User: The target is a chalcone isomerase domain-containing protein from Vibrio, and the binder is a nanobody. How does the starting design sit on it?

Target: MKKYAGILMFGILMAANAQSSTPSSQDNQDWDGWKTVGKSSLSWLFFDIYKSELKTPDGIYKESGDVSPHPMALLINYLRDIPKQQLLDVTQEQWEHLGYSKEQRDDWIATLSGIYPDINKGERLVYVSDGENGQFIFYDSQNKANHLGDITSEQLNDAFLSIWFSPDTEYPKHRQQLIGQQTLGKRR

Starting design: QVQLVESGGGVVQPGRSLRLSCAASGFDVEDYPVGWYRQAPGKQRELVAYIIDLDGETRYADSVKGRFTISRDNSKNTMYLQMNSLKPEDTAVYYCARGNLLRPRGIYWGQGTQVTVSS

Predicted structure:
Amino acid sequence: MKKYAGILMFGILMAANAQSSTPSSQDNQDWDGWKTVGKSSLSWLFFDIYKSELKTPDGIYKESGDVSPHPMALLINYLRDIPKQQLLDVTQEQWEHLGYSKEQRDDWIATLSGIYPDINKGERLVYVSDGENGQFIFYDSQNKANHLGDITSEQLNDAFLSIWFSPDTEYPKHRQQLIGQQTLGKRR
Amino acid sequence: QVQLVESGGGVVQPGRSLRLSCAASGFDVEDYPVGWYRQAPGKQRELVAYIIDLDGETRYADSVKGRFTISRDNSKNTMYLQMNSLKPEDTAVYYCARGNLLRPRGIYWGQGTQVTVSS
């Protein structure tokens, strides 16, 4: 269970750094107040499957060699029922596409199999990362939040986010939309 | 391991009907998008018909709408393609397919069954 620490105001004394930064007392659900970086969607055969949104504290995603260079929240609003096994299968297949070893993929899938839910139409899955660790939060059809599990392996945190944010993602247009880089003209 | 086995292909005259079957194992046909693609010689594989979800929502290629009907029998773990009013343009190898809603390109294929429509 997360808890707040106090918030400190900027002090008047300019000659001394008398005001500490606001202590990070926010729990992992602060992401709701974060700013949208971008949105995208997945459609197939003219059926809408889900809508996606990336949020960060300041509304910017800083491209670097690290897919999770700062805190971020990936929100997926599902428009179709998705059985848990489809979530696990796609994750395995995307990791194979990205070149993760079978040993890594099997280990990480075993972890996610204890976390991923069956999803009904209209429900949401949110992954919140601080850049190293993350958690899955599930919003059921009554919009009730359920903490599904924590990711305490930085390698797994990065591997999960790489599905959407790696430059080698299978869905480069979806990535560009999520990170706030819509069509850039000749950038293709 | 996902397996898809098609049957029911053959040679028929224009205007006649065929019914294709696809027996599935390694997954439940009710839990995955399932359907049919076809490939004529020298052409790319193309969608024919698909059942997207548990509610039975379907999609058909324009070229087969009104003539083909996709269905499934969950108790037999089998899907079907009823092909009526067949035309020479329907000549192709027909593939049973299982997809994943979250990865449209990640399709498992059967071995295919030949349908030939000629006089």

Reply: All structures and outcomes here are predictions, with no binding measurements behind them. Numbering runs sequentially along each chain.

The binder's CDR3 loop lays Leu101, Leu102 and Pro104 on a hydrophobic target surface that includes Trp44 and Ile82. Its Arg98 pairs with target Asp89, and its Arg103 with Glu93 and Glu170. CDR1 meets the target helix at Gln86, while CDR2 covers target Trp44 and Phe47 and forms salt bridges to Arg80.

User: What does Y108K in CDR3 do?

Reply: It comes out ahead in the prediction and is carried forward. Tyrosine and lysine both only graze target Glu93, so the contacts don't explain the gain, though a positive charge may suit this acidic neighbor.

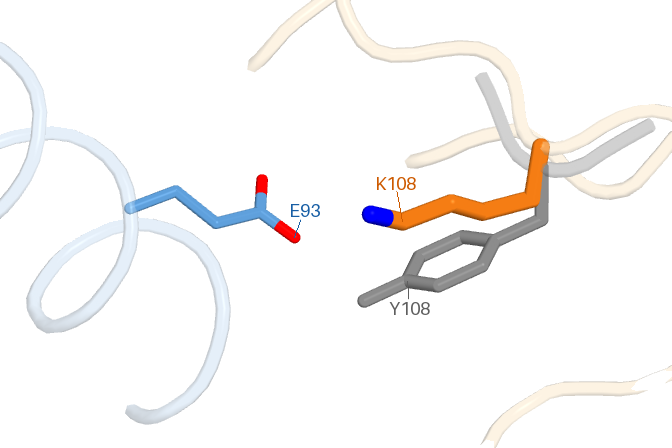
Y108K is shown near target Glu93, with the old side chain gray, the new one orange and target residues blue. These views use one predicted model apiece and draw its polar contacts as dashes; some don't hold up in repeat predictions, and the text doesn't count them.

User: How about R98L+R103W in the same loop?

Reply: This candidate is inferior by the score to the best design so far. Leu98 gives up salt bridges to target Asp89 and Glu93. Trp103 lies against target Val90, Glu93, Glu170 and Tyr171, but cannot pair with the glutamates as arginine does. Lost charge pairing probably outweighs the added packing, though neither mutation is isolated.

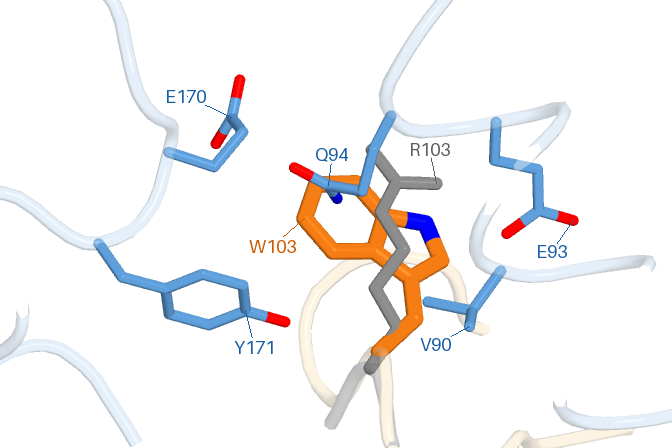
R103W is shown with target Val90, Glu93, Glu170 and Tyr171.

User: And L101F?

Reply: It is predicted to be neutral, so leucine stays. Both residues touch target Trp44, Ile49 and Ile82 and keep a backbone hydrogen bond to Gln86. The site apparently accepts either hydrophobic shape.

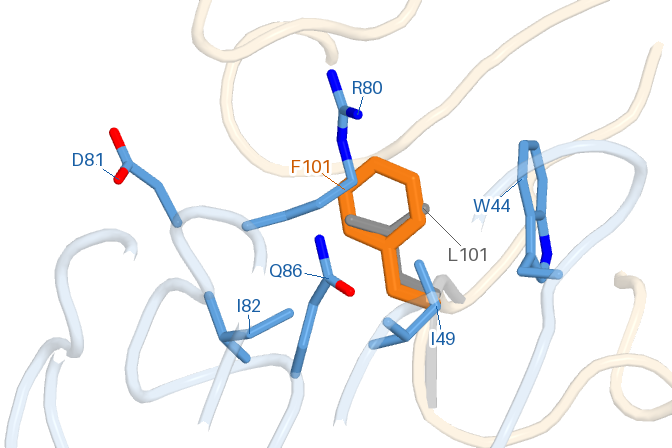
L101F appears among target Trp44, Ile49, Ile82 and Gln86.

User: What happens with I52V+R103K?

Reply: The pair comes out far behind in the prediction. In CDR2, Val52 still touches target Phe47. Lys103 keeps the salt bridge to target Glu93 but loses both Glu170 and the packing against Val90. Arginine's longer reach and broader charged group may matter, although the valine could share the blame.

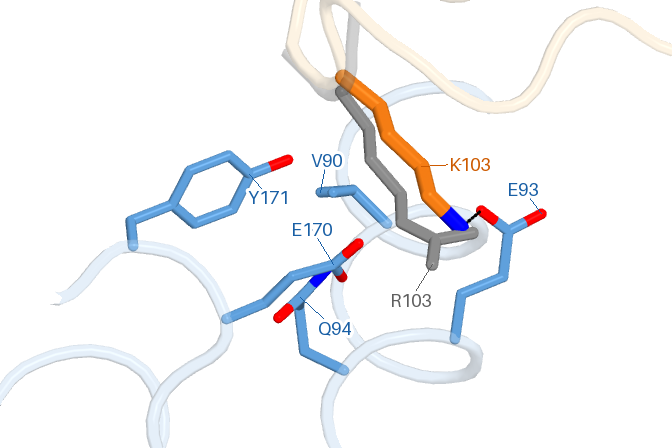
R103K is drawn with target Val90, Glu93 and Glu170.

User: What about V29F+D55K?

Reply: This is predicted to be beneficial and becomes the best design so far. In CDR2, Asp55 puts a negative charge near target Asp81, whereas lysine makes a salt bridge there. Position 29 in CDR1 has no lasting target contact either way. Turning repulsion into attraction is the likelier cause, but the mutations aren't tested separately.

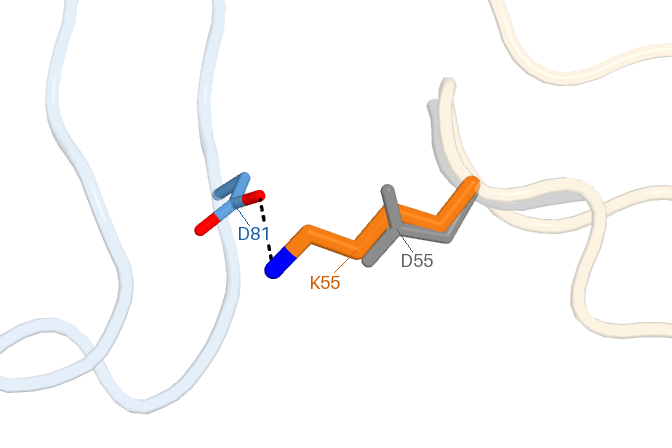
D55K is shown beside target Asp81.

User: How does L102W in CDR3 fare?

Reply: It is predicted to be severely damaging. Leu102 nestles among target Tyr50, Tyr78, Ile82, Leu87 and Val90, while with tryptophan the binder cannot be placed reliably. The double ring is probably too large for this pocket.

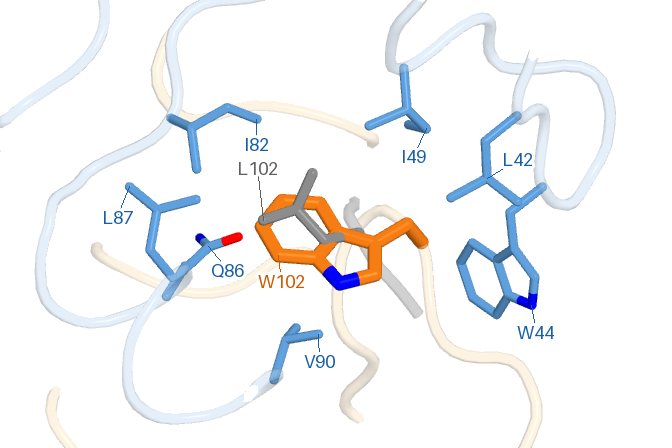
L102W appears with target Trp44, Ile82, Leu87 and Val90.

User: And Y32F in CDR1?

Reply: It is superior by the score and is kept. The ring still rests on target Gln85, Gln86 and Asp89, but loses its hydroxyl's hydrogen bond to Asp89. Binder Asn100 now bonds to that aspartate, and binder Asp31 gains contact with target Gln85. Removing the hydroxyl may let these neighbors settle against the helix.

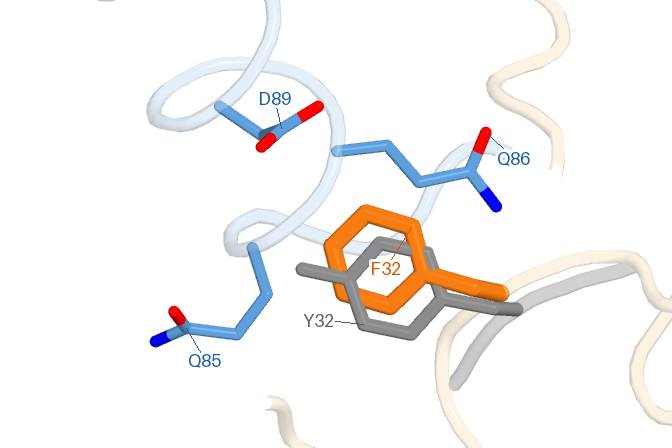
Y32F is drawn with target Gln85, Gln86 and Asp89.

User: What does P104L in CDR3 do?

Reply: It comes out behind in the prediction. Leucine keeps proline's contact with target Trp44 but trades Leu42 for Ile7. Proline's rigid ring may help hold the loop in shape.

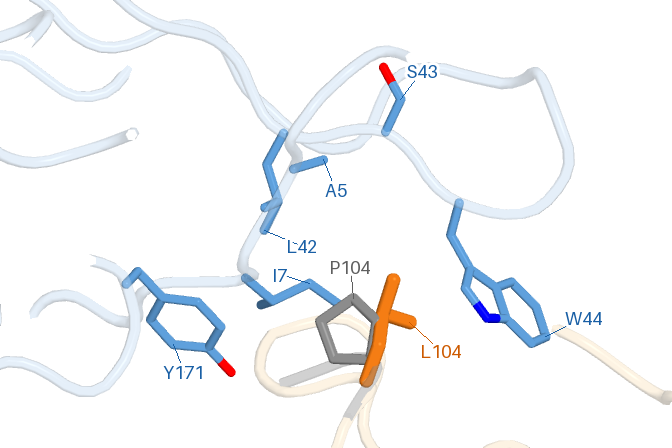
P104L is shown with target Ile7, Leu42 and Trp44.

User: And I52L in CDR2?

Reply: The mutation is predicted to be tolerated, with no gain, so isoleucine stays. The side chain moves from target Phe47 to Trp44, and the binder's framework Leu47 loses touch with target Leu45. One aromatic partner seems about as useful as the other.

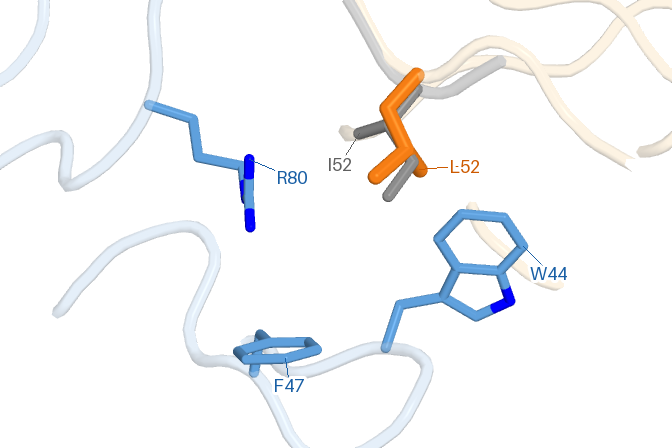
I52L appears beside target Trp44, Phe47 and Arg80.

User: How about R98Y+R105Y in CDR3?

Reply: Together they are predicted to be deleterious. Arg98's salt bridge to target Asp89 goes, as does Arg105's hydrogen bond to the backbone of target Glu170. Neither tyrosine finds a stable partner, so either loss could contribute.

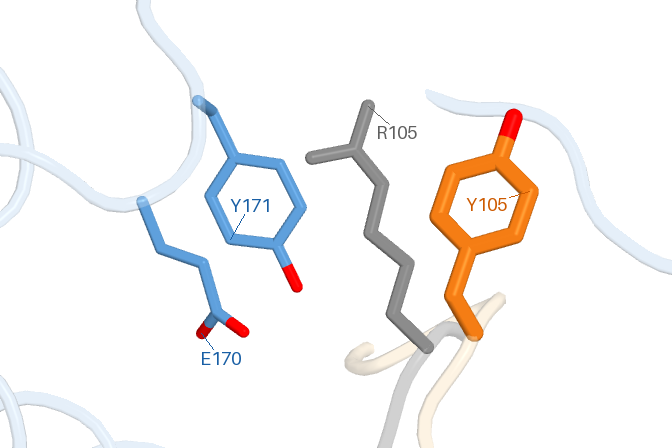
R105Y is shown with target Glu170 and Tyr171.

User: What of R59L+K108Y?

Reply: This candidate comes out level with the best design so far and isn't kept. In CDR2, position 59 shifts from target Phe47 to Phe46. The restored Tyr108 replaces the salt bridge that lysine now makes to target Glu93 with a hydrogen bond and packing. These may be even trades, or opposing effects may cancel.

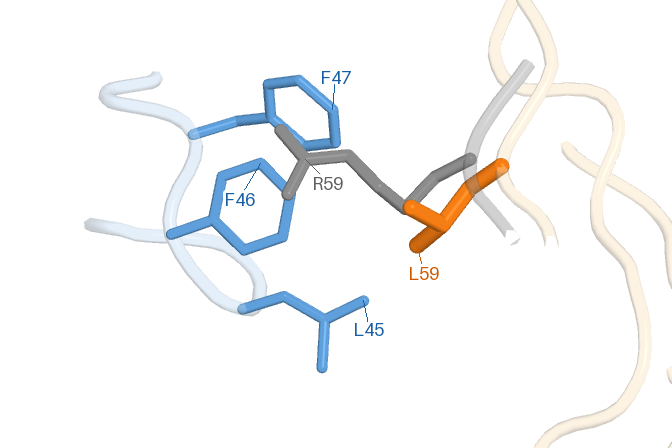
R59L is drawn with target Leu45, Phe46 and Phe47.

User: And N100S in CDR3?

Reply: By the score, it is inferior. Asn100 lies against target Gln86 and hydrogen bonds to both its backbone and Asp89. Serine only brushes Gln86, and is probably too short to span the two.

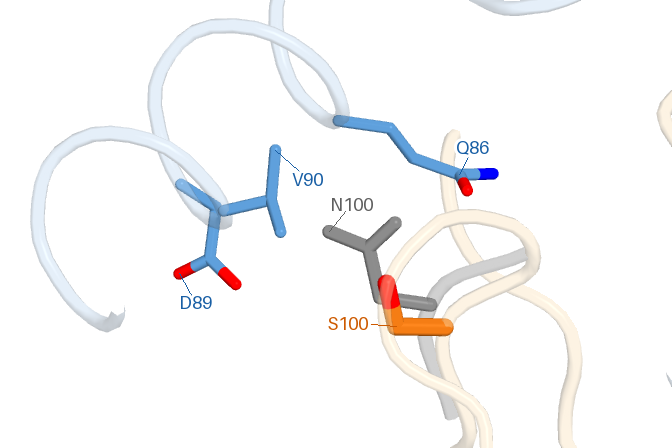
N100S appears with target Gln86, Asp89 and Val90.

User: What does L102W do now that the binder carries Phe32?

Reply: It again comes out far behind in the prediction. Leucine's snug hydrophobic contacts give way to an uncertain placement of the binder, suggesting the same size limit.

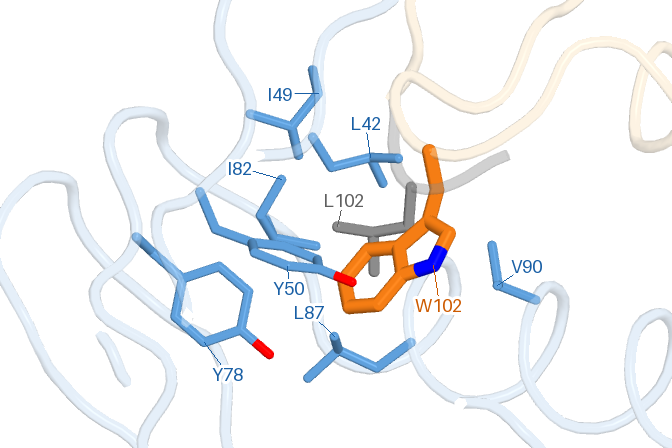
L102W is shown among target Tyr50, Tyr78, Ile82 and Leu87.

User: How does R105D fare?

Reply: The charge reversal is predicted to be neutral, and arginine stays. Aspartate loses the hydrogen bond to the backbone of target Glu170 and makes no lasting contact. That bond seems dispensable, which hints that R98Y is the costly half of R98Y+R105Y.

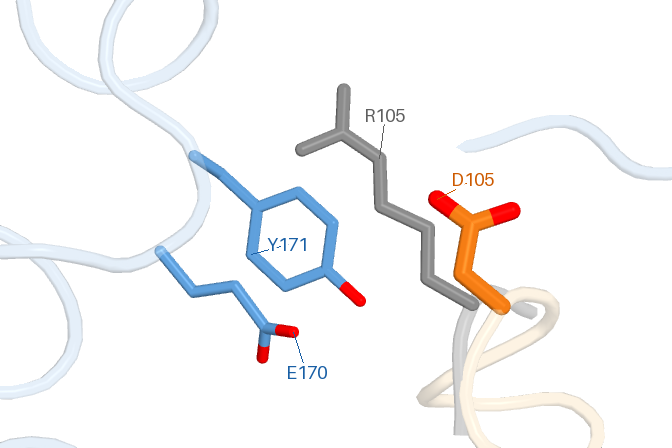
R105D is drawn near target Glu170 and Tyr171.

User: And D28T+R105S?

Reply: It is about equal by the score and isn't carried forward. In CDR1, Thr28 only skims target Gln85, where aspartate rests against it. Ser105 swaps the backbone bond for hydrogen bonds to target Glu170 and Tyr171. Both positions look permissive.

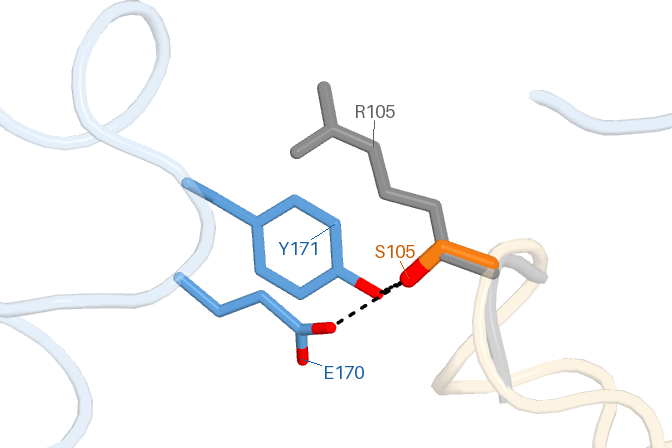
R105S appears beside target Glu170 and Tyr171.

User: What about N100D?

Reply: It is predicted to be strongly deleterious. Aspartate loses asparagine's hydrogen bonds to target Gln86 and Asp89 and only grazes Trp44. CDR1 also loses packing against target Gln85 and Asp89. Aspartate's side chain is similar in size but cannot donate hydrogen bonds, and probably repels Asp89, which would explain why it costs more than serine.

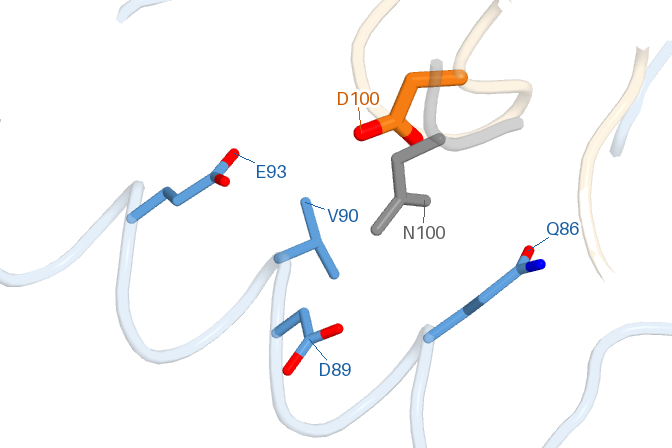
N100D is shown with target Gln86, Asp89 and Glu93.

User: And F32R in CDR1?

Reply: This candidate is far inferior by the score. Arg32 keeps contact with target Gln86 and gains a salt bridge to Asp89, but binder Arg98 loses its own bridge to that residue. The ring's packing against target Gln85 and Asp89 disappears, and binder Asp31 leaves target Pro83 and Gln85. The two arginines may be competing for one partner at the expense of CDR1's fit.

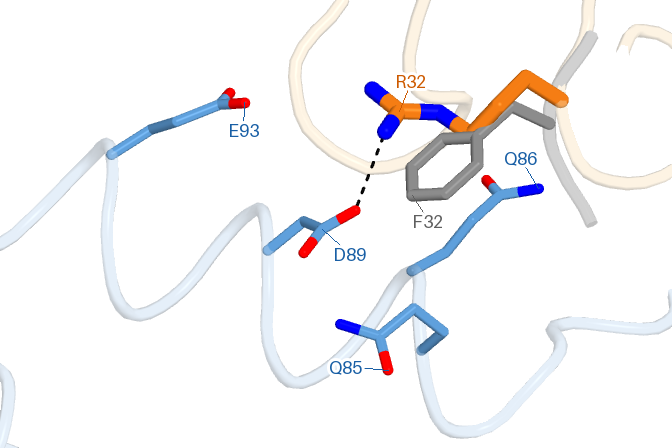
F32R is drawn with target Gln85, Gln86 and Asp89.

User: Which design is best overall?

Reply: The one carrying V29F+Y32F+D55K+Y108K. It comes out far ahead of the start in the prediction, with a confidently modelled interface.

Final design: QVQLVESGGGVVQPGRSLRLSCAASGFDFEDFPVGWYRQAPGKQRELVAYIIDLKGETRYADSVKGRFTISRDNSKNTMYLQMNSLKPEDTAVYYCARGNLLRPRGIKWGQGTQVTVSS

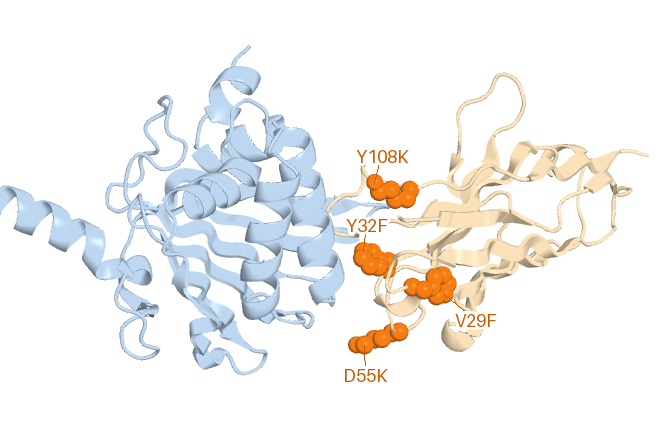
The whole final complex shows the target in pale blue and the binder in pale orange, with side chains that differ from the start as orange spheres.

User: What does this target want from a binder?

Reply: The predictions favor a hydrophobic CDR3 center, with leucine at 102, leucine or phenylalanine at 101 and proline at 104. Against the target helix, they favor phenylalanine at binder position 32 and a hydrogen-bond-donating asparagine at 100.

Around that center they favor complementary charges: binder Arg98 and Arg103 facing target Asp89, Glu93 and Glu170, and binder Lys55 facing target Asp81, though this evidence comes from paired mutations. Binder Asp53 and Glu57 pair with target Arg80 but are never varied. Binder positions 52 and 105 allow some latitude, and lysine's advantage at 108 may depend on context.

The predictions argue against tryptophan at 102, serine or aspartate at 100, arginine at 32, leucine at 104, and giving up the arginines at 98 and 103.